Scientist: What is the target, and where on it does the binder sit?

Colleague: It is a glycosyltransferase, an enzyme that transfers sugar units, from the bacterium Sutterella wadsworthensis; the sequence may be only one domain.

Target sequence: MSRSEKRQHLLIEAFAQLQSKFPDWKIEFWGDTSIDSDYIRELKGLIHRLGLERQIRICGQTNTVSAVIARASIFALPSPKEGFPLALCESLAVGVPVVCFRSCPGANHLVRDHENGLLAEDSVDSFALSLETLMQDEALRQQLGRQGIEDMKAYAPEKIWNQWESVLDNVIRQHEPHQP

The site is mostly helical. One patch includes F84, L86, C89, E90 and A93. The other runs from Y155 to H175, with W161, W164, V167, L168 and I172 offering nonpolar surface and E158 and E165 offering negative charge.

Scientist: My starting point is a 76-residue, three-helix minibinder.

Starting binder: SDPYDPDDPLGTLNRMQEASFNQKLFLEALRGERTDAEGVAALRAVLRIVRISLPPGDARRTRLVAAFERAIELVQ

Colleague: Its helix 1 spans both patches, while helices 2 and 3 cover the second. Every structure and every change in binding we discuss is a computed prediction, not a measurement.

Scientist: The first candidate carries V46I and A71G. On helix 2, the binder's V46 lies against W161 and W164; on helix 3, A71 makes only slight contact with L168, V171 and I172. Do these substitutions leave binding intact?

Colleague: No, the prediction is impaired binding, so the start remains the running best. I46 keeps both tryptophans, but G71 has no steady contact. Losing that small nonpolar side chain may contribute, though the pair can't be separated.

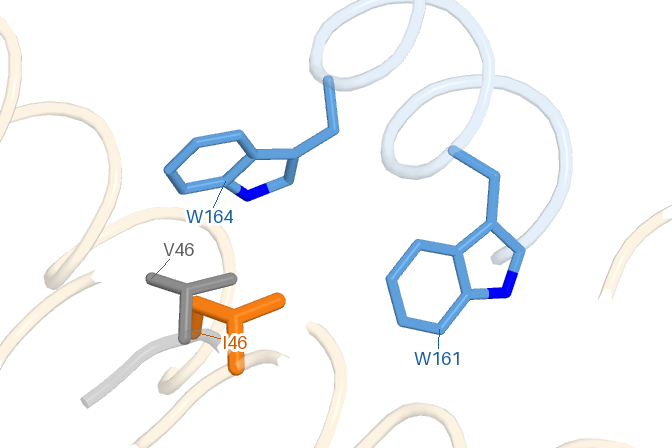
Close-up of V46I, with the old side chain gray, the new one orange, and the target's W161 and W164 blue. These views use one predicted model apiece and draw its polar contacts as dashes; only those that persist from model to model count as bonds in the text.

Scientist: Next, N14A and Q17A, both on helix 1. N14 touches L86 and C89; Q17 reaches C89, L110, M152 and Y155. Is this variant predicted to bind more strongly?

Colleague: Yes, it is predicted to bind far more strongly, and both substitutions are carried forward. A14 still meets L86, A17 meets F84 and Y155, and the binder's L10 gains S66 and A93. Small nonpolar side chains probably suit this patch better than polar amides, but the two changes share the credit.

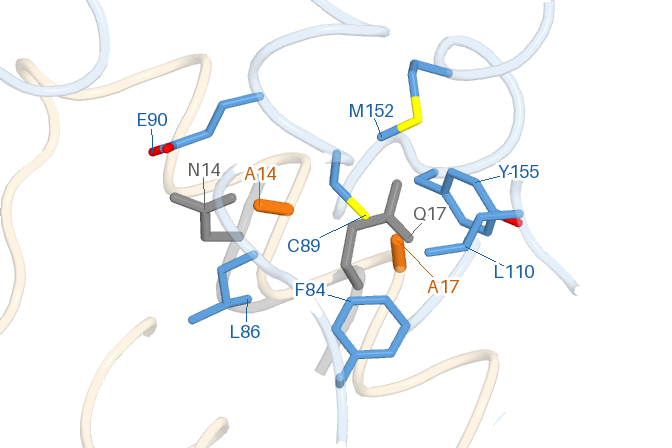
Close-up of N14A and Q17A, with the target's F84, L86, C89, E90, L110, M152 and Y155.

Scientist: On that running best, a candidate has L64M and F68K in helix 3. L64 rests on W161 and E165, F68 on W164 and L168. How well is it predicted to bind?

Colleague: Probably far less well than before, so neither is kept. M64 adds contact with W164, but K68 retains only a faint touch on L168. Putting a charge where an aromatic ring met nonpolar surface is a likely cost, though L64M could also contribute.

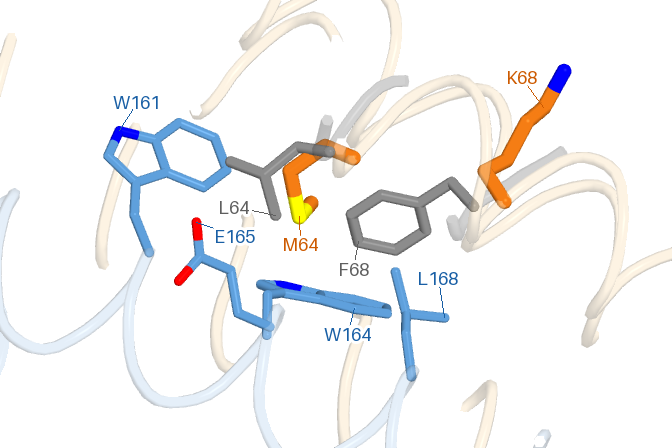
Close-up of L64M and F68K, with the target's W161, W164, E165 and L168.

Scientist: Now L13G and L30F, on helix 1. L13 lightly touches A93, M152, Y155 and A156; L30 grazes V171. Does the pair compromise recognition of the target?

Colleague: Yes, severely, according to the prediction, and the running best stands. F30 gains V171, Q174 and H175, yet G13 keeps only slight contact with M152 and Y155. L10 also loses E90, and A14 loses L86. Glycine removes a nonpolar side chain and can loosen a helix, which may outweigh the new ring's contacts.

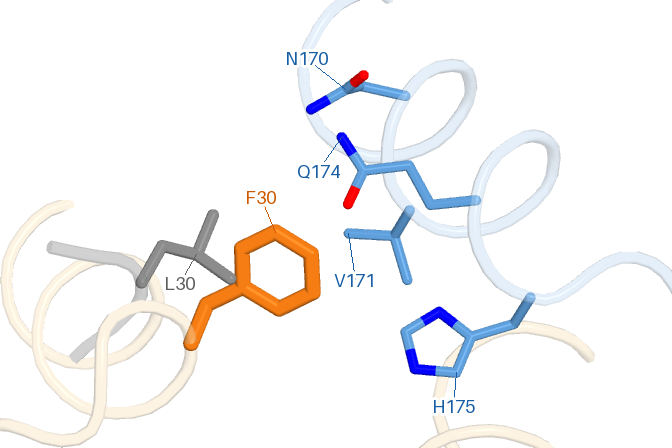
Close-up of L30F, with the target's N170, V171, Q174 and H175.

Scientist: The next candidate in my panel has A14M and A67V. A14 sits on L86, and A67, on helix 3, sits on L168. Do they make the binder stick better?

Colleague: No, modelled binding gets worse, and both alanines stay. M14 adds E90 and V67 adds I172, but L10 loses S66 and A93. The extra bulk may disturb neighbouring contacts; which substitution matters more is unresolved.

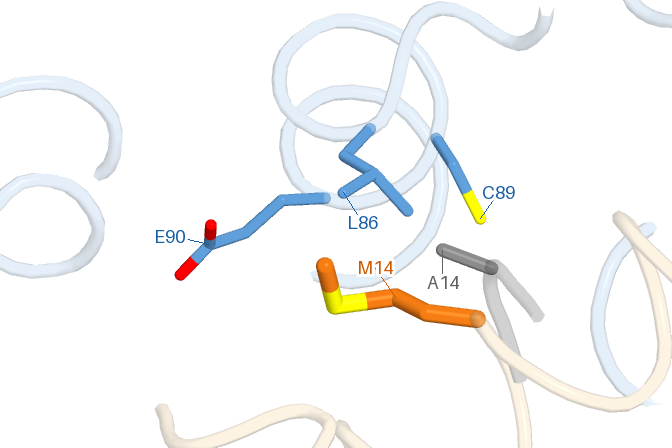
Close-up of A14M, with the target's L86, C89 and E90.

Scientist: A14S comes with E18R. A14 rests on L86, and E18, also on helix 1, touches F84 and L86. Does this weaken or strengthen the association?

Colleague: It is predicted to weaken it, so the running best is unchanged. S14 has only marginal contact with F84, L86 and C89, R18 keeps F84 but not L86, and L10 loses A93. Added polarity beside nonpolar residues is a plausible reason, without telling us which change costs more.

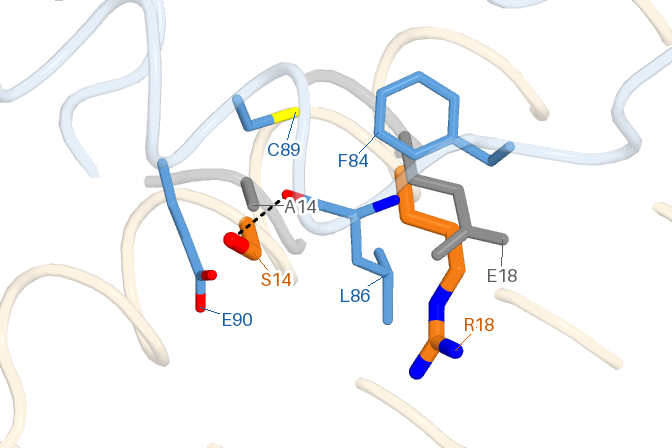
Close-up of A14S and E18R, with the target's F84, L86, C89 and E90.

Scientist: Then T12M and A17L, on helix 1. T12 just brushes P157; A17 touches F84 and Y155. Is binding left intact?

Colleague: No, it is predicted to be impaired, and neither substitution is adopted. M12 settles on P157, L17 adds C89, and S1 gains a hydrogen bond to E90. But L10 loses A93 and E18 loses L86, so larger side chains may win their own contacts at their neighbours' expense.

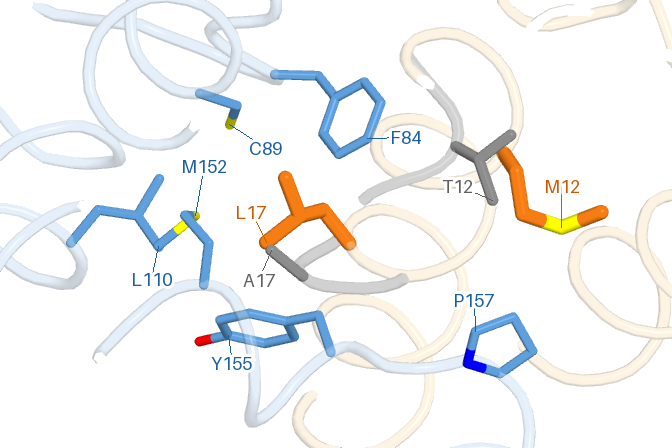
Close-up of T12M and A17L, with the target's F84, C89, L110, M152, Y155 and P157.

Scientist: L10M and V46K are next. L10 touches S66, E90, A93 and V94, while V46 lies on W161 and W164. Is this variant predicted to bind more strongly?

Colleague: No, it is predicted to bind far more weakly, so L10 and V46 remain. The modelled placement is too uncertain to read new contacts. Lysine's charge is a poor replacement for a nonpolar side chain at V46's spot, but L10M may matter too.

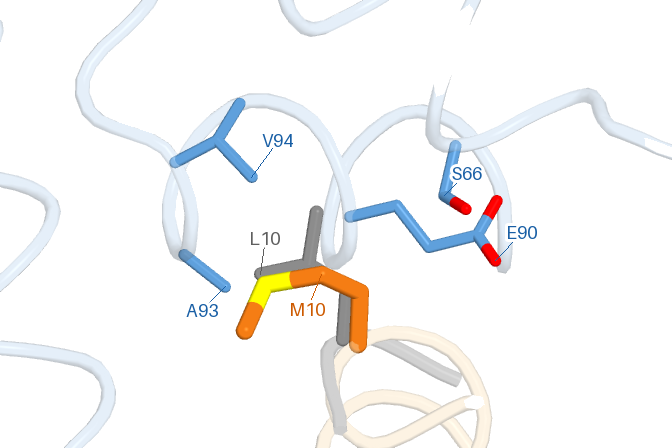
Close-up of L10M, with the target's S66, E90, A93 and V94.

Scientist: Here the substitutions are E18Q and L64F. E18 touches F84 and L86; L64 touches W161 and E165. How well is the binder predicted to bind after them?

Colleague: Probably better than before, and both join the running best. Q18 keeps the same two contacts, while F64 spans W161, W164, E165 and L168. V46 and I49 lose W161. The larger aromatic side chain plausibly suits the tryptophan-rich surface, though E18Q may also help.

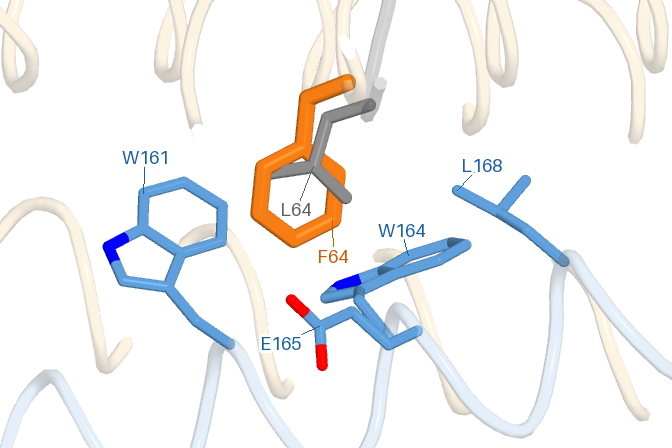
Close-up of L64F, with the target's W161, W164, E165 and L168.

Scientist: On this new running best come S20W and R60H. S20, on helix 1, touches Y155. R60, on helix 3, forms salt bridges with E158 and E165, a hydrogen bond to N162, and contact with W161. Is recognition compromised?

Colleague: Yes, by prediction, so both originals stay. W20 still meets Y155, but H60 has no steady contact. V46 and I49 regain W161, while L54 loses it. Losing the salt bridges is the likeliest cost, though S20W is not cleared.

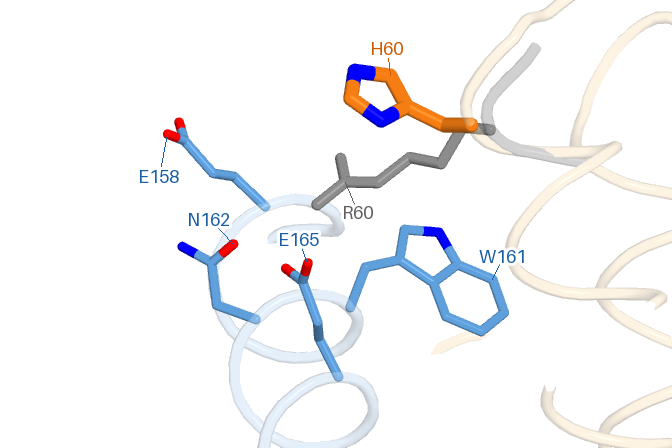
Close-up of R60H, with the target's E158, W161, N162 and E165.

Scientist: Next are D8S and M16S. D8, in a loop, hydrogen-bonds to S66 but sits near the like charge of E90. M16, on helix 1, covers Y155, P157, I160 and W161. Does the binder stick better with serines?

Colleague: No, the computed binding is worse, and the running best holds. S8 has no steady contact. S16 keeps P157 and its side chain hydrogen-bonds to the backbone of Y155, but I160 and W161 are lost. Small, polar serine probably replaces methionine's nonpolar coverage poorly; D8S may add to the loss.

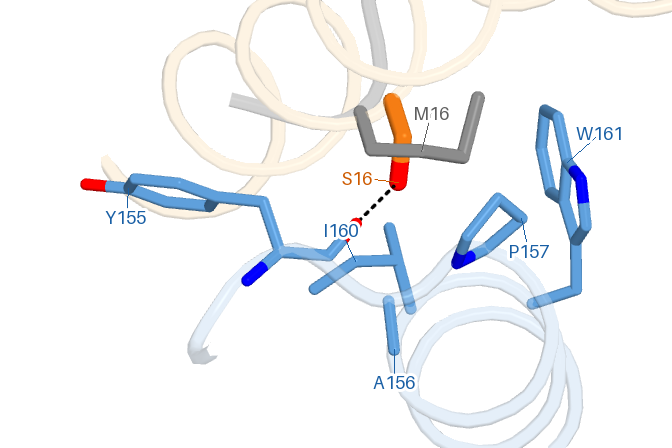
Close-up of M16S, with the target's Y155, A156, P157, I160 and W161.

Scientist: L13E and R15E put two acids on helix 1. L13 touches A93, and R15 barely reaches L86. Do they weaken or strengthen the association?

Colleague: They weaken it, by prediction, and are not kept. E13 shifts to M152, E15 still only skims L86, L10 loses A93, and A14 trades L86 for E90. Acidic charge is a doubtful substitute for leucine beside nonpolar residues, but the pair's effects are not separated.

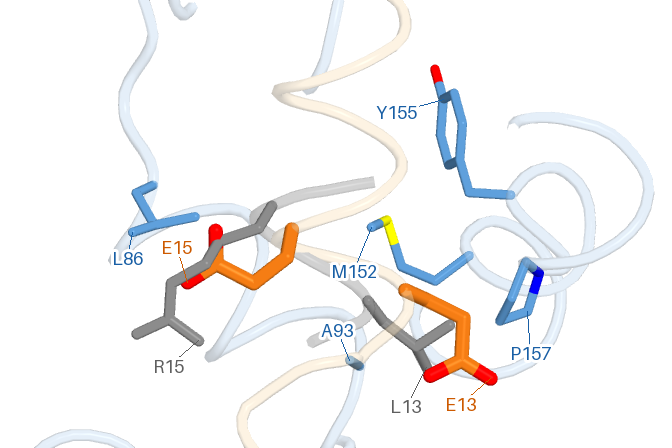
Close-up of L13E and R15E, with the target's L86, A93, M152, Y155 and P157.

Scientist: With I49L and R63Y, I49 on helix 2 only grazes W161, and R63 on helix 3 only grazes E165. Is binding intact afterwards?

Colleague: No, it is predicted to be badly impaired, so the running best stays. Y63 gains firmer contact with E165 and a hydrogen bond to D169. L49 has no steady contact, and R60 loses W161. These contacts don't explain so large a drop.

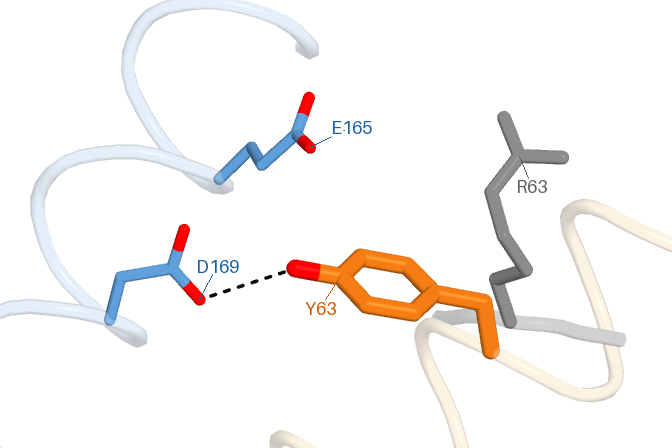
Close-up of R63Y, with the target's E165 and D169.

Scientist: L13P and Q23R are both on helix 1. L13 touches A93; Q23 touches W164 and V167. Is this variant predicted to bind more strongly?

Colleague: No, it is predicted to bind more weakly, and neither is carried forward. P13 adds M152 and R23 adds Q163, but L10 loses A93 and A14 loses L86. Proline tends to disrupt helices, which may explain the shift, though Q23R is not excluded.

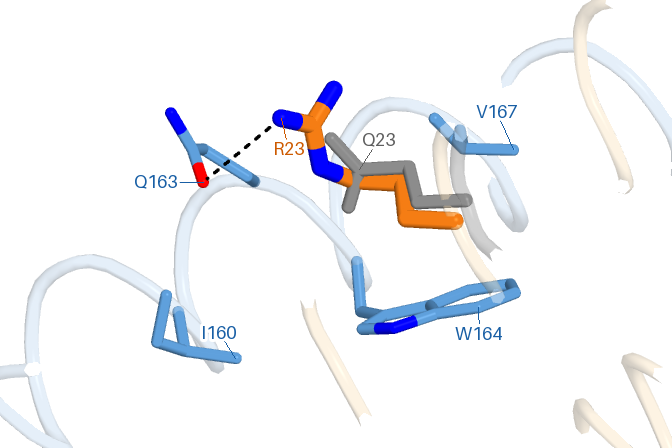
Close-up of Q23R, with the target's I160, Q163, W164 and V167.

Scientist: A67S and R70G are both on helix 3. A67 rests on L168, R70 on I172. How well is the binder predicted to bind with them?

Colleague: Probably about as well as before, so the running best is retained. S67 keeps L168, while G70 has no steady contact. Serine is close to alanine in size, and R70's contact may contribute little, unless two opposing effects cancel.

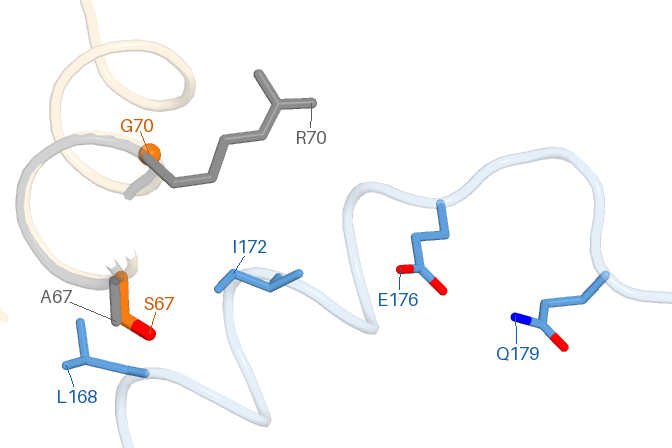
Close-up of A67S and R70G, with the target's L168, I172, E176 and Q179.

Scientist: Which design is the overall best, then?

Colleague: The one carrying N14A, Q17A, E18Q and L64F, predicted to bind far better than the start.

Best design: SDPYDPDDPLGTLARMAQASFNQKLFLEALRGERTDAEGVAALRAVLRIVRISLPPGDARRTRFVAAFERAIELVQ

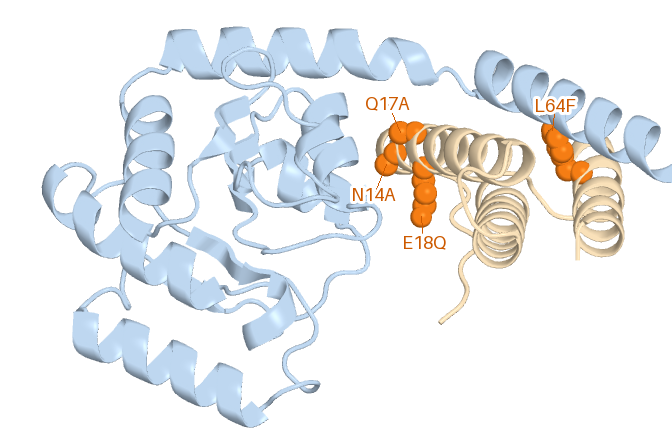
The whole complex, target pale blue and binder pale orange, with the side chains that differ from the start as orange spheres.

Scientist: What does this target want from a binder?

Colleague: Near F84, L86 and A93, the predictions favor small nonpolar side chains at 14 and 17, with leucine at 10 and 13. Serine or methionine at 14, leucine at 17, and glycine, glutamate or proline at 13 all appear in candidates predicted to be weaker. Glutamine at 18 is favored, provisionally, over glutamate or arginine.

Around W161 and W164, they favor valine at 46, methionine at 16 and phenylalanine at 64 and 68. R60 suits the acidic pair E158 and E165. The predictions also advise against lysine at 46 or 68, and they show that added contacts don't guarantee a better predicted result. Positions 67 and 70 look more forgiving, at least for serine and glycine together. Because the substitutions came in pairs, each single-position lesson remains tentative, and whether any of these designs really binds is unknown.